Engineer: The target is RNA polymerase subunit sigma-70 from Paenibacillus, possibly just one domain of it: MKPNITHEQVLRILSGDQVAFTAFYEENRDMLYYQAYRFLKHREDAEDVVQEAYIRIYLNLHTYNFSCRINTWMKRIVKNLCIDRVRRNKSKPHYSIDEQNSEGSNFILETLSDGEKTPDQQVVDNEESKRVLHLVKTMPDQYKNVFLLRFFSDYSLIEIADNLSMEVNTVKSRIFRGRAYLRRKYRVS

The starting design is an 85-residue minibinder: SEELIRKIVAKAKEVMRENVKELVELKKEVQSYKFKVEGKNYKLFAIAKEEDGKIMFLAMVWEIDKNGNQRFVVKFQIELEELLQ

Modelled complex:
Amino acid sequence: MKPNITHEQVLRILSGDQVAFTAFYEENRDMLYYQAYRFLKHREDAEDVVQEAYIRIYLNLHTYNFSCRINTWMKRIVKNLCIDRVRRNKSKPHYSIDEQNSEGSNFILETLSDGEKTPDQQVVDNEESKRVLHLVKTMPDQYKNVFLLRFFSDYSLIEIADNLSMEVNTVKSRIFRGRAYLRRKYRVS
Amino acid sequence: SEELIRKIVAKAKEVMRENVKELVELKKEVQSYKFKVEGKNYKLFAIAKEEDGKIMFLAMVWEIDKNGNQRFVVKFQIELEELLQ
């Protein structure tokens, strides 16, 4: 299975099916929120970005051609909105620094999802994906970046290895240990 | 309920009509507005775009609870001519 959405689901949403759109929204909202929050570090801003993103996703859904996963396509829309919001905030009067090209708000744009390649087709496990997205913010940093790329950006293991400059076996080990961390942390006594 | 959703849509259209100049002047930019229906708070996100010489609006509405949690309510589209009626 290549994309995590089918042609039928896309057509139902485009035909005005509110139930299909609501399910699509709720299935993907947390993933998009965490990506926006990672950029913006502000809850209200991240929520607004996600809501604006869903308007733009709906307007442009007819252009989605299944050459990448829907998650990757949506994440690019969110990333662009986050970048735009950061740029507008920087142009507030007190902070028009003509700098140095700070690499574009470097603390926000240094996430690994910045300029990343579209991942190969990978089926996202819906149950684990939702749980991992909810818990990823509590993970130690050594696992966090790998999990963000895997579940926020739908990157393949090879693409993660390339982006983090590590070997694929190291990526596999971090996914394995990160999953073990999540199971242990949420085990009820 | 269907009746509450109809009231929410009607109020959202009223807000859009009251702000139609801004929506049309800032085509392709998402605008947001807050409104109330039956004591509950809602946030309208709307965008105007031009296709084939017609101006269309896409709108989405979320309910905002007292804790700031947001729940999707409805989406709709409307042409400028219909909105102004």

Where do they meet?

Analyst: Strands 2, 3 and 4 of the binder lie against target helices. Binder F45, I47, L58, M60, W62 and F72 cover a largely hydrophobic patch around target F21, Y25, I55, Y58 and L59, bordered by the polar E47, D48, Q51 and E52. All structures and effects here are model predictions, untested by experiment.

Engineer: What happens with A46R in strand 2 and L58M in strand 3?

Analyst: Predicted affinity decreases sharply. In the baseline, the best design so far, binder A46 grazes target I55, and binder L58 rests on target Y58 and L59. The variant has no reliable binding pose. A bulky, charged arginine may fit poorly where alanine sat, but either mutation could be responsible.

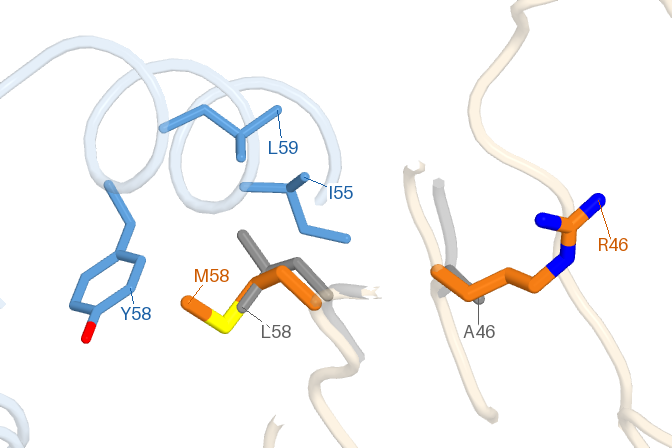
L58M and A46R are laid onto the earlier pose near target I55, Y58 and L59, with old side chains gray, new ones orange and target residues blue. The close-ups each come from a single predicted structure, whose polar contacts are dashed; the text goes by what most predictions agree on, which may be fewer bonds.

Engineer: And W62R, in strand 3?

Analyst: It is predicted to destabilize the complex greatly. Binder W62 hydrogen-bonds to target Y25 and lies against Y25 and Q51. With arginine, no dependable pose emerges, which suggests that a flexible, charged chain cannot replace the broad indole ring.

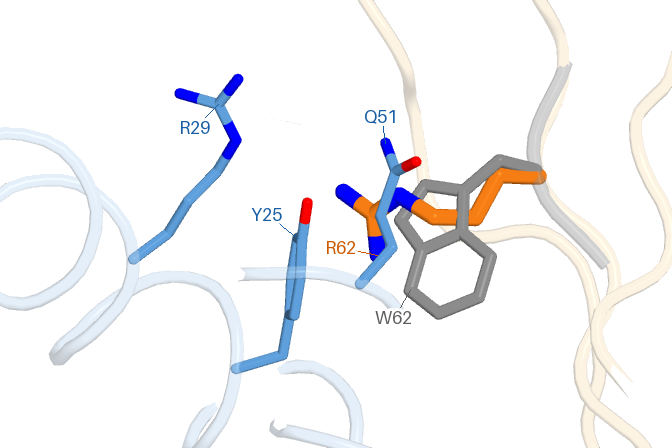
W62R is laid onto the earlier pose beside target Y25, R29 and Q51.

Engineer: How about F45Y in strand 2 with Q77T in strand 4?

Analyst: Predicted affinity is essentially unchanged. Binder Y45 keeps phenylalanine's packing on target Q51 and I55, and its hydroxyl can hydrogen-bond to D48. Binder T77 loses glutamine's faint contact with target Y58. The new bond may merely replace bonds to water. We keep the baseline.

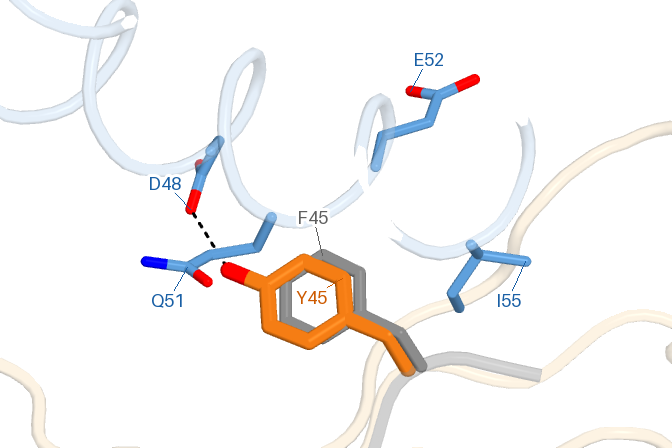
F45Y is shown with target D48, Q51, E52 and I55.

Engineer: What do V30A in a loop and F72L in strand 4 do?

Analyst: That variant is inferior by the score. Binder V30 touches target E52 and I55, whereas alanine reaches only E52. Binder F72 spans target F21, T22 and Y25, whereas leucine retains only F21. Binder F45 also slips off I55. Lost hydrophobic coverage is a likely cause, though the shares are unclear.

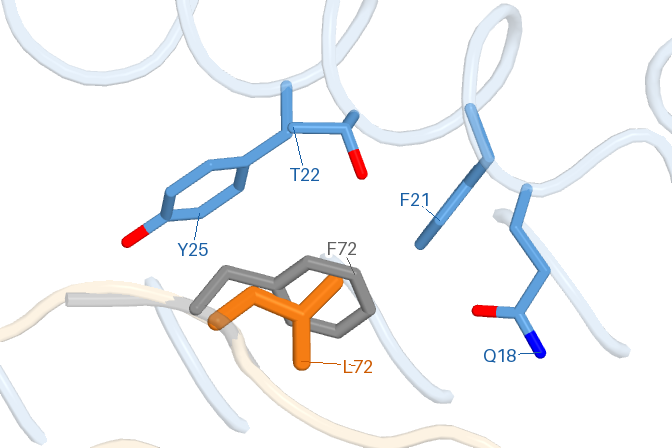
F72L is shown with target Q18, F21, T22 and Y25.

Engineer: What about V30K together with W62Y?

Analyst: Predicted affinity decreases. Binder K30 gives up valine's packing and only brushes target E52, forming no salt bridge despite the opposite charges. Binder Y62 still lies against target Y25 and Q51 but lacks tryptophan's hydrogen bond to Y25. Either loss could matter.

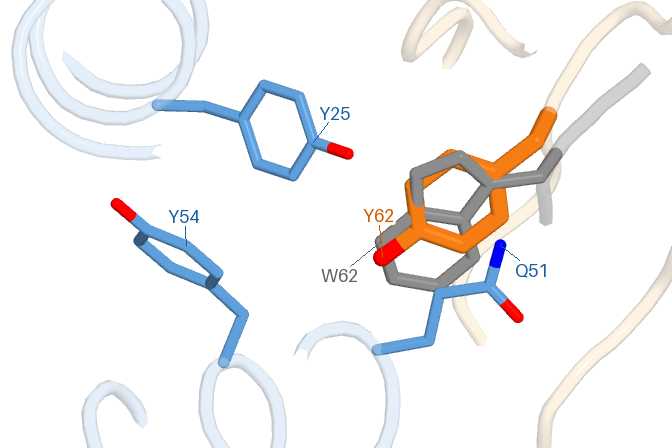
W62Y is shown with target Y25, Q51 and Y54.

Engineer: How does the loop mutation K28R fare?

Analyst: Predicted affinity increases greatly, and this becomes the baseline. Binder K28 makes a backbone hydrogen bond to target R56, while R28 only skims that residue in this pose. Binder F45 picks up packing on target E52. These small shifts don't explain so large a gain.

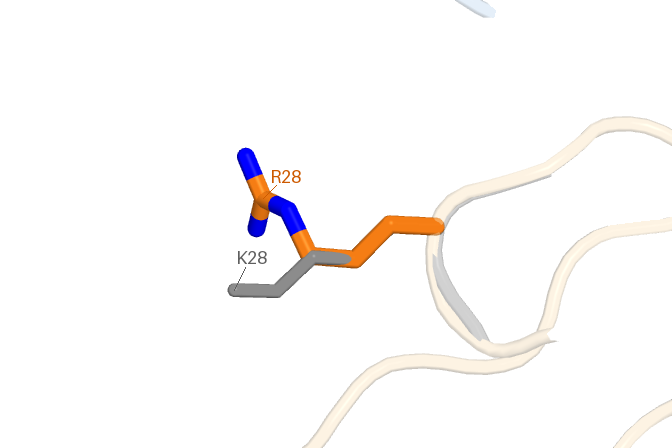
K28R is shown with the old binder laid onto the new pose, and no target residue near enough to draw.

Engineer: With R28 in place, what about W62Y plus Y42F in strand 2?

Analyst: The pair is predicted to destabilize the complex. Binder position 42 has no lasting target contact with either ring. Binder Y62 keeps its packing but hydrogen-bonds to target Q51 instead of Y25, and binder F45 loses target E52. Both variants containing W62Y fall behind, which points to a preference for tryptophan, although neither isolates it.

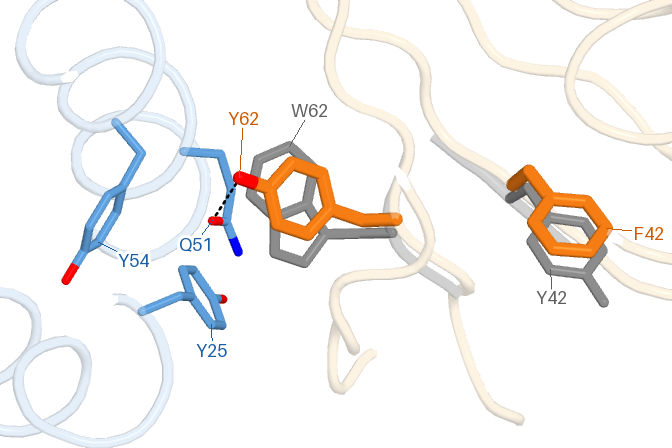
W62Y and Y42F are shown with target Y25, Q51 and Y54.

Engineer: And E51P, in strand 2?

Analyst: By the score, it is far inferior. Binder E51 has no persistent target contact in this baseline. Proline grazes target R150, while binder F45 loses target E52. Proline lacks a backbone amide hydrogen and restricts the chain, so it may distort the strand.

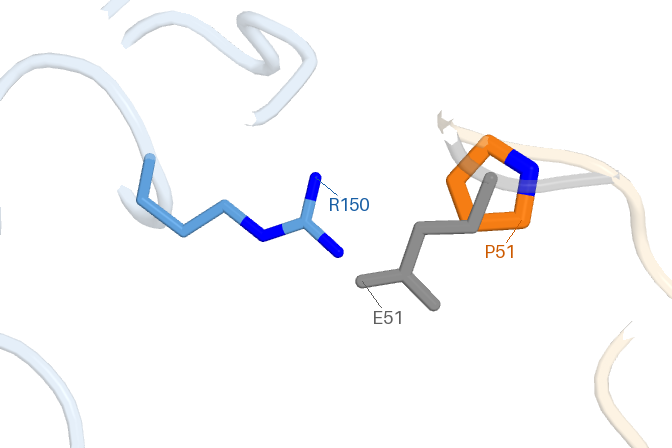
E51P is shown near target R150, with the old binder laid onto the new pose.

Engineer: What does L58H do?

Analyst: It brings a large decrease in predicted affinity. Binder L58 nestles against target I55, Y58 and L59. Histidine keeps only L59, and binder K49 loses its own contact with that residue. A flat, polar ring apparently suits this hydrophobic spot much less than branched leucine does.

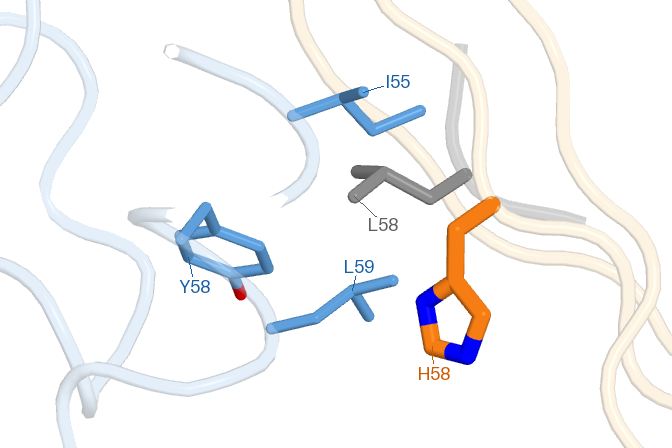
L58H is shown with target I55, Y58 and L59.

Engineer: How about D52V in a loop and M60Q in strand 3?

Analyst: Together they are predicted to destabilize the complex severely, leaving no trustworthy pose. In the baseline, binder D52 makes no regular target contact, while binder M60 sits among target F21, Y54, I55 and Y58. Burying a polar amide there is the likelier problem, but valine could also disturb the loop.

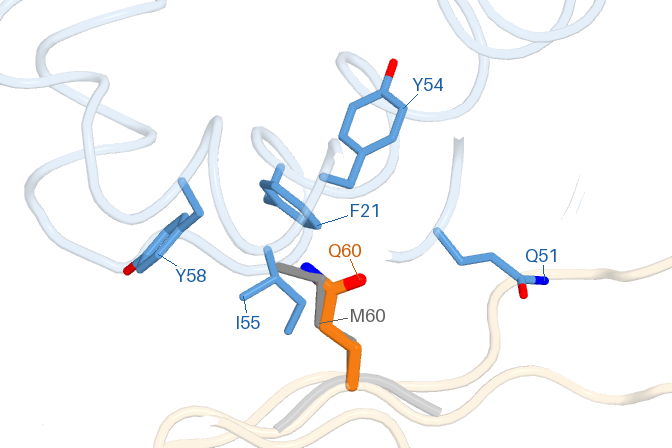
M60Q is laid onto the earlier pose among target F21, Q51, Y54, I55 and Y58.

Engineer: What comes of K49Y in strand 2 with K75F in strand 4?

Analyst: This variant is superior by the score, so both mutations carry forward. Binder Y49 keeps lysine's contact with target L59 and adds F176. Binder F75 retains target F21 and Y58, extends over G16, D17 and Q18, and makes a backbone hydrogen bond to Q18. Binder E51 now forms salt bridges with target R179 and R183, and binder D52 rests against target R177. The rings seem to widen the interface, though neither can be credited alone.

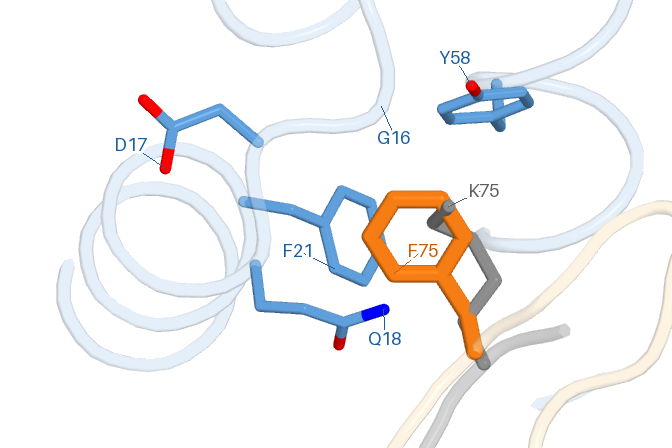
K75F is shown with target G16, D17, Q18, F21 and Y58.

Engineer: From there, what about E51S and W62L?

Analyst: Predicted affinity decreases steeply. Serine loses binder E51's salt bridges and its packing on target F176. Leucine keeps target Q51 but loses both the packing and the hydrogen bond that binder W62 has with target Y25. Binder M60 also shifts from target Y58 toward Y25. Both shortened side chains plausibly contribute.

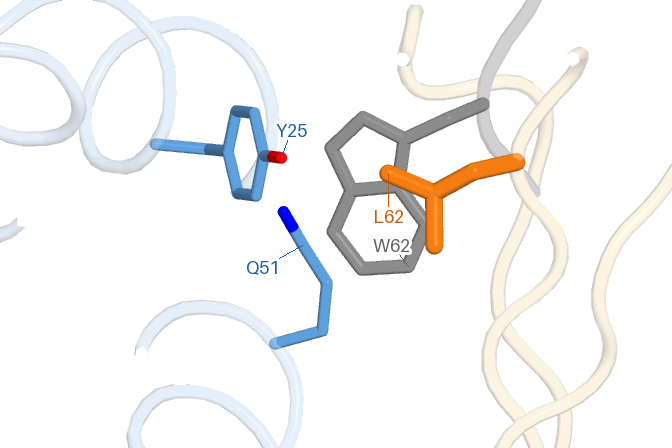
W62L is shown with target Y25 and Q51.

Engineer: And R28W combined with F45Y?

Analyst: The variant is about level by the score, and the baseline stays. Binder W28 lacks R28's backbone hydrogen bond to target R56, present in this baseline, and only brushes R56, L59 and F176. Binder Y45 again hydrogen-bonds to target D48 but loses E52, and binder E51 loses its bridge to target R179. Gains and losses may offset each other.

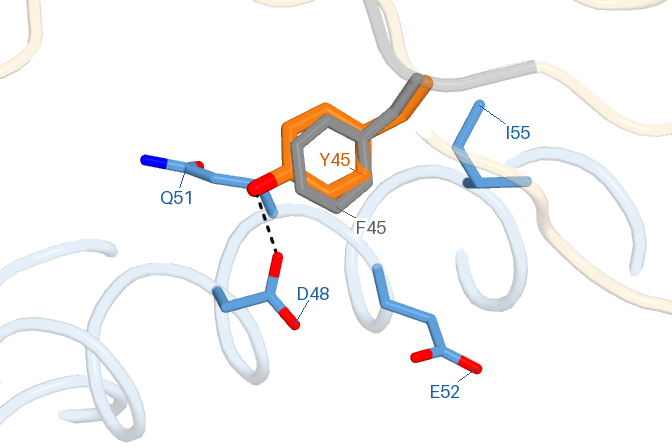
F45Y is shown among target D48, Q51, E52 and I55.

Engineer: What is the effect of K43S in strand 2 with F72M?

Analyst: A decrease in predicted affinity. Serine drops binder K43's salt bridge to target D48 and its hydrogen bond to Q51. Methionine just reaches target T22, where binder F72 covers F21, T22 and Y25. As with leucine, losing the ring thins the packing, though the missing charge could matter as much.

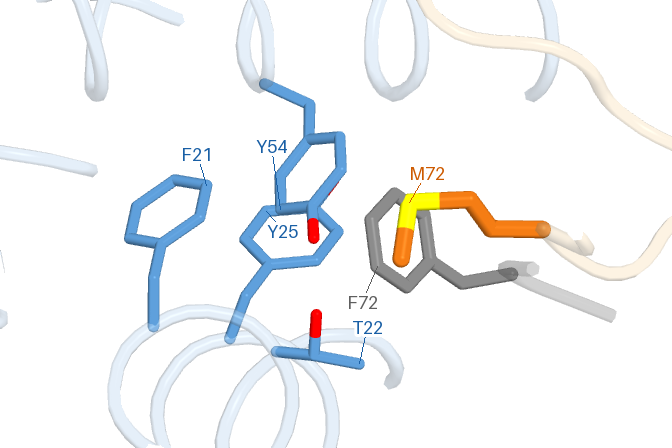
F72M is shown with target F21, T22, Y25 and Y54.

Engineer: How about F45L with Q70Y in strand 4?

Analyst: They are predicted to stabilize the complex, and both are kept. Binder L45 holds on to target Q51 and I55 but gives up phenylalanine's contacts with D48 and E52. Binder Y70 trades glutamine's hydrogen bond to target Q51 for packing on E47, and binder E51 loses its bridge to target R179. The contacts don't clearly account for the gain or show which mutation supplies it.

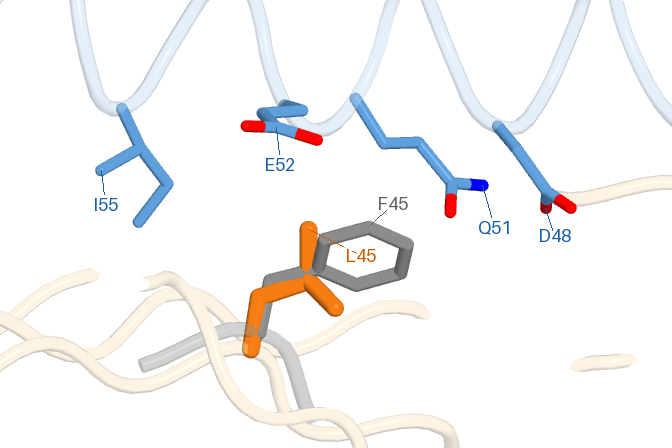
F45L is shown with target D48, Q51, E52 and I55.

Engineer: Which design is best overall?

Analyst: That one, far superior to the start by the score and with a confidently predicted interface. It carries K28R, F45L, K49Y, Q70Y and K75F: SEELIRKIVAKAKEVMRENVKELVELKREVQSYKFKVEGKNYKLLAIAYEEDGKIMFLAMVWEIDKNGNYRFVVFFQIELEELLQ

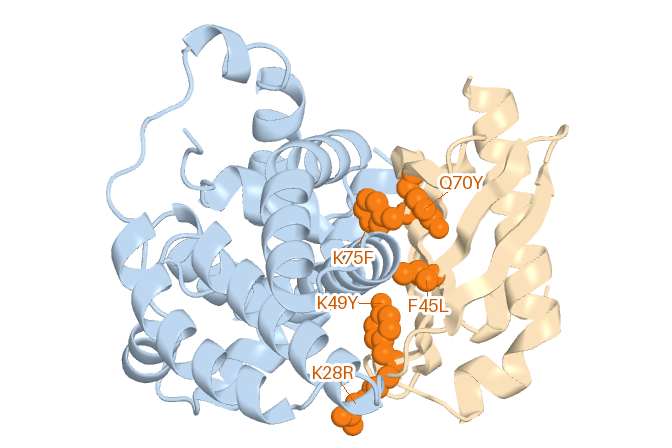
The final complex has the target in pale blue, the binder in pale orange and side chains that differ from the start as orange spheres.

Engineer: So what does this target want from a binder?

Analyst: The predictions favor a hydrophobic center, with binder V30, I47, L58 and M60 covering the patch around target I55, Y58 and L59. Position 45 appears to accept leucine, phenylalanine or tyrosine. They favor large rings around that center: binder W62 on target Y25, F72 on F21, T22 and Y25, Y49 toward F176, F75 toward G16 through Q18, and Y70 on E47.

At the rim they favor complementary charges, with binder K43 facing target D48 and binder E51 and D52 facing target R183 and R177. Arginine beats lysine at binder position 28, for unclear reasons. Much of this rests on paired mutations, so individual preferences are tentative.

The predictions argue against polar side chains at binder positions 58 and 60, proline at 51, giving up the rings of W62 or F72, and trimming the charged side chains that reach the target.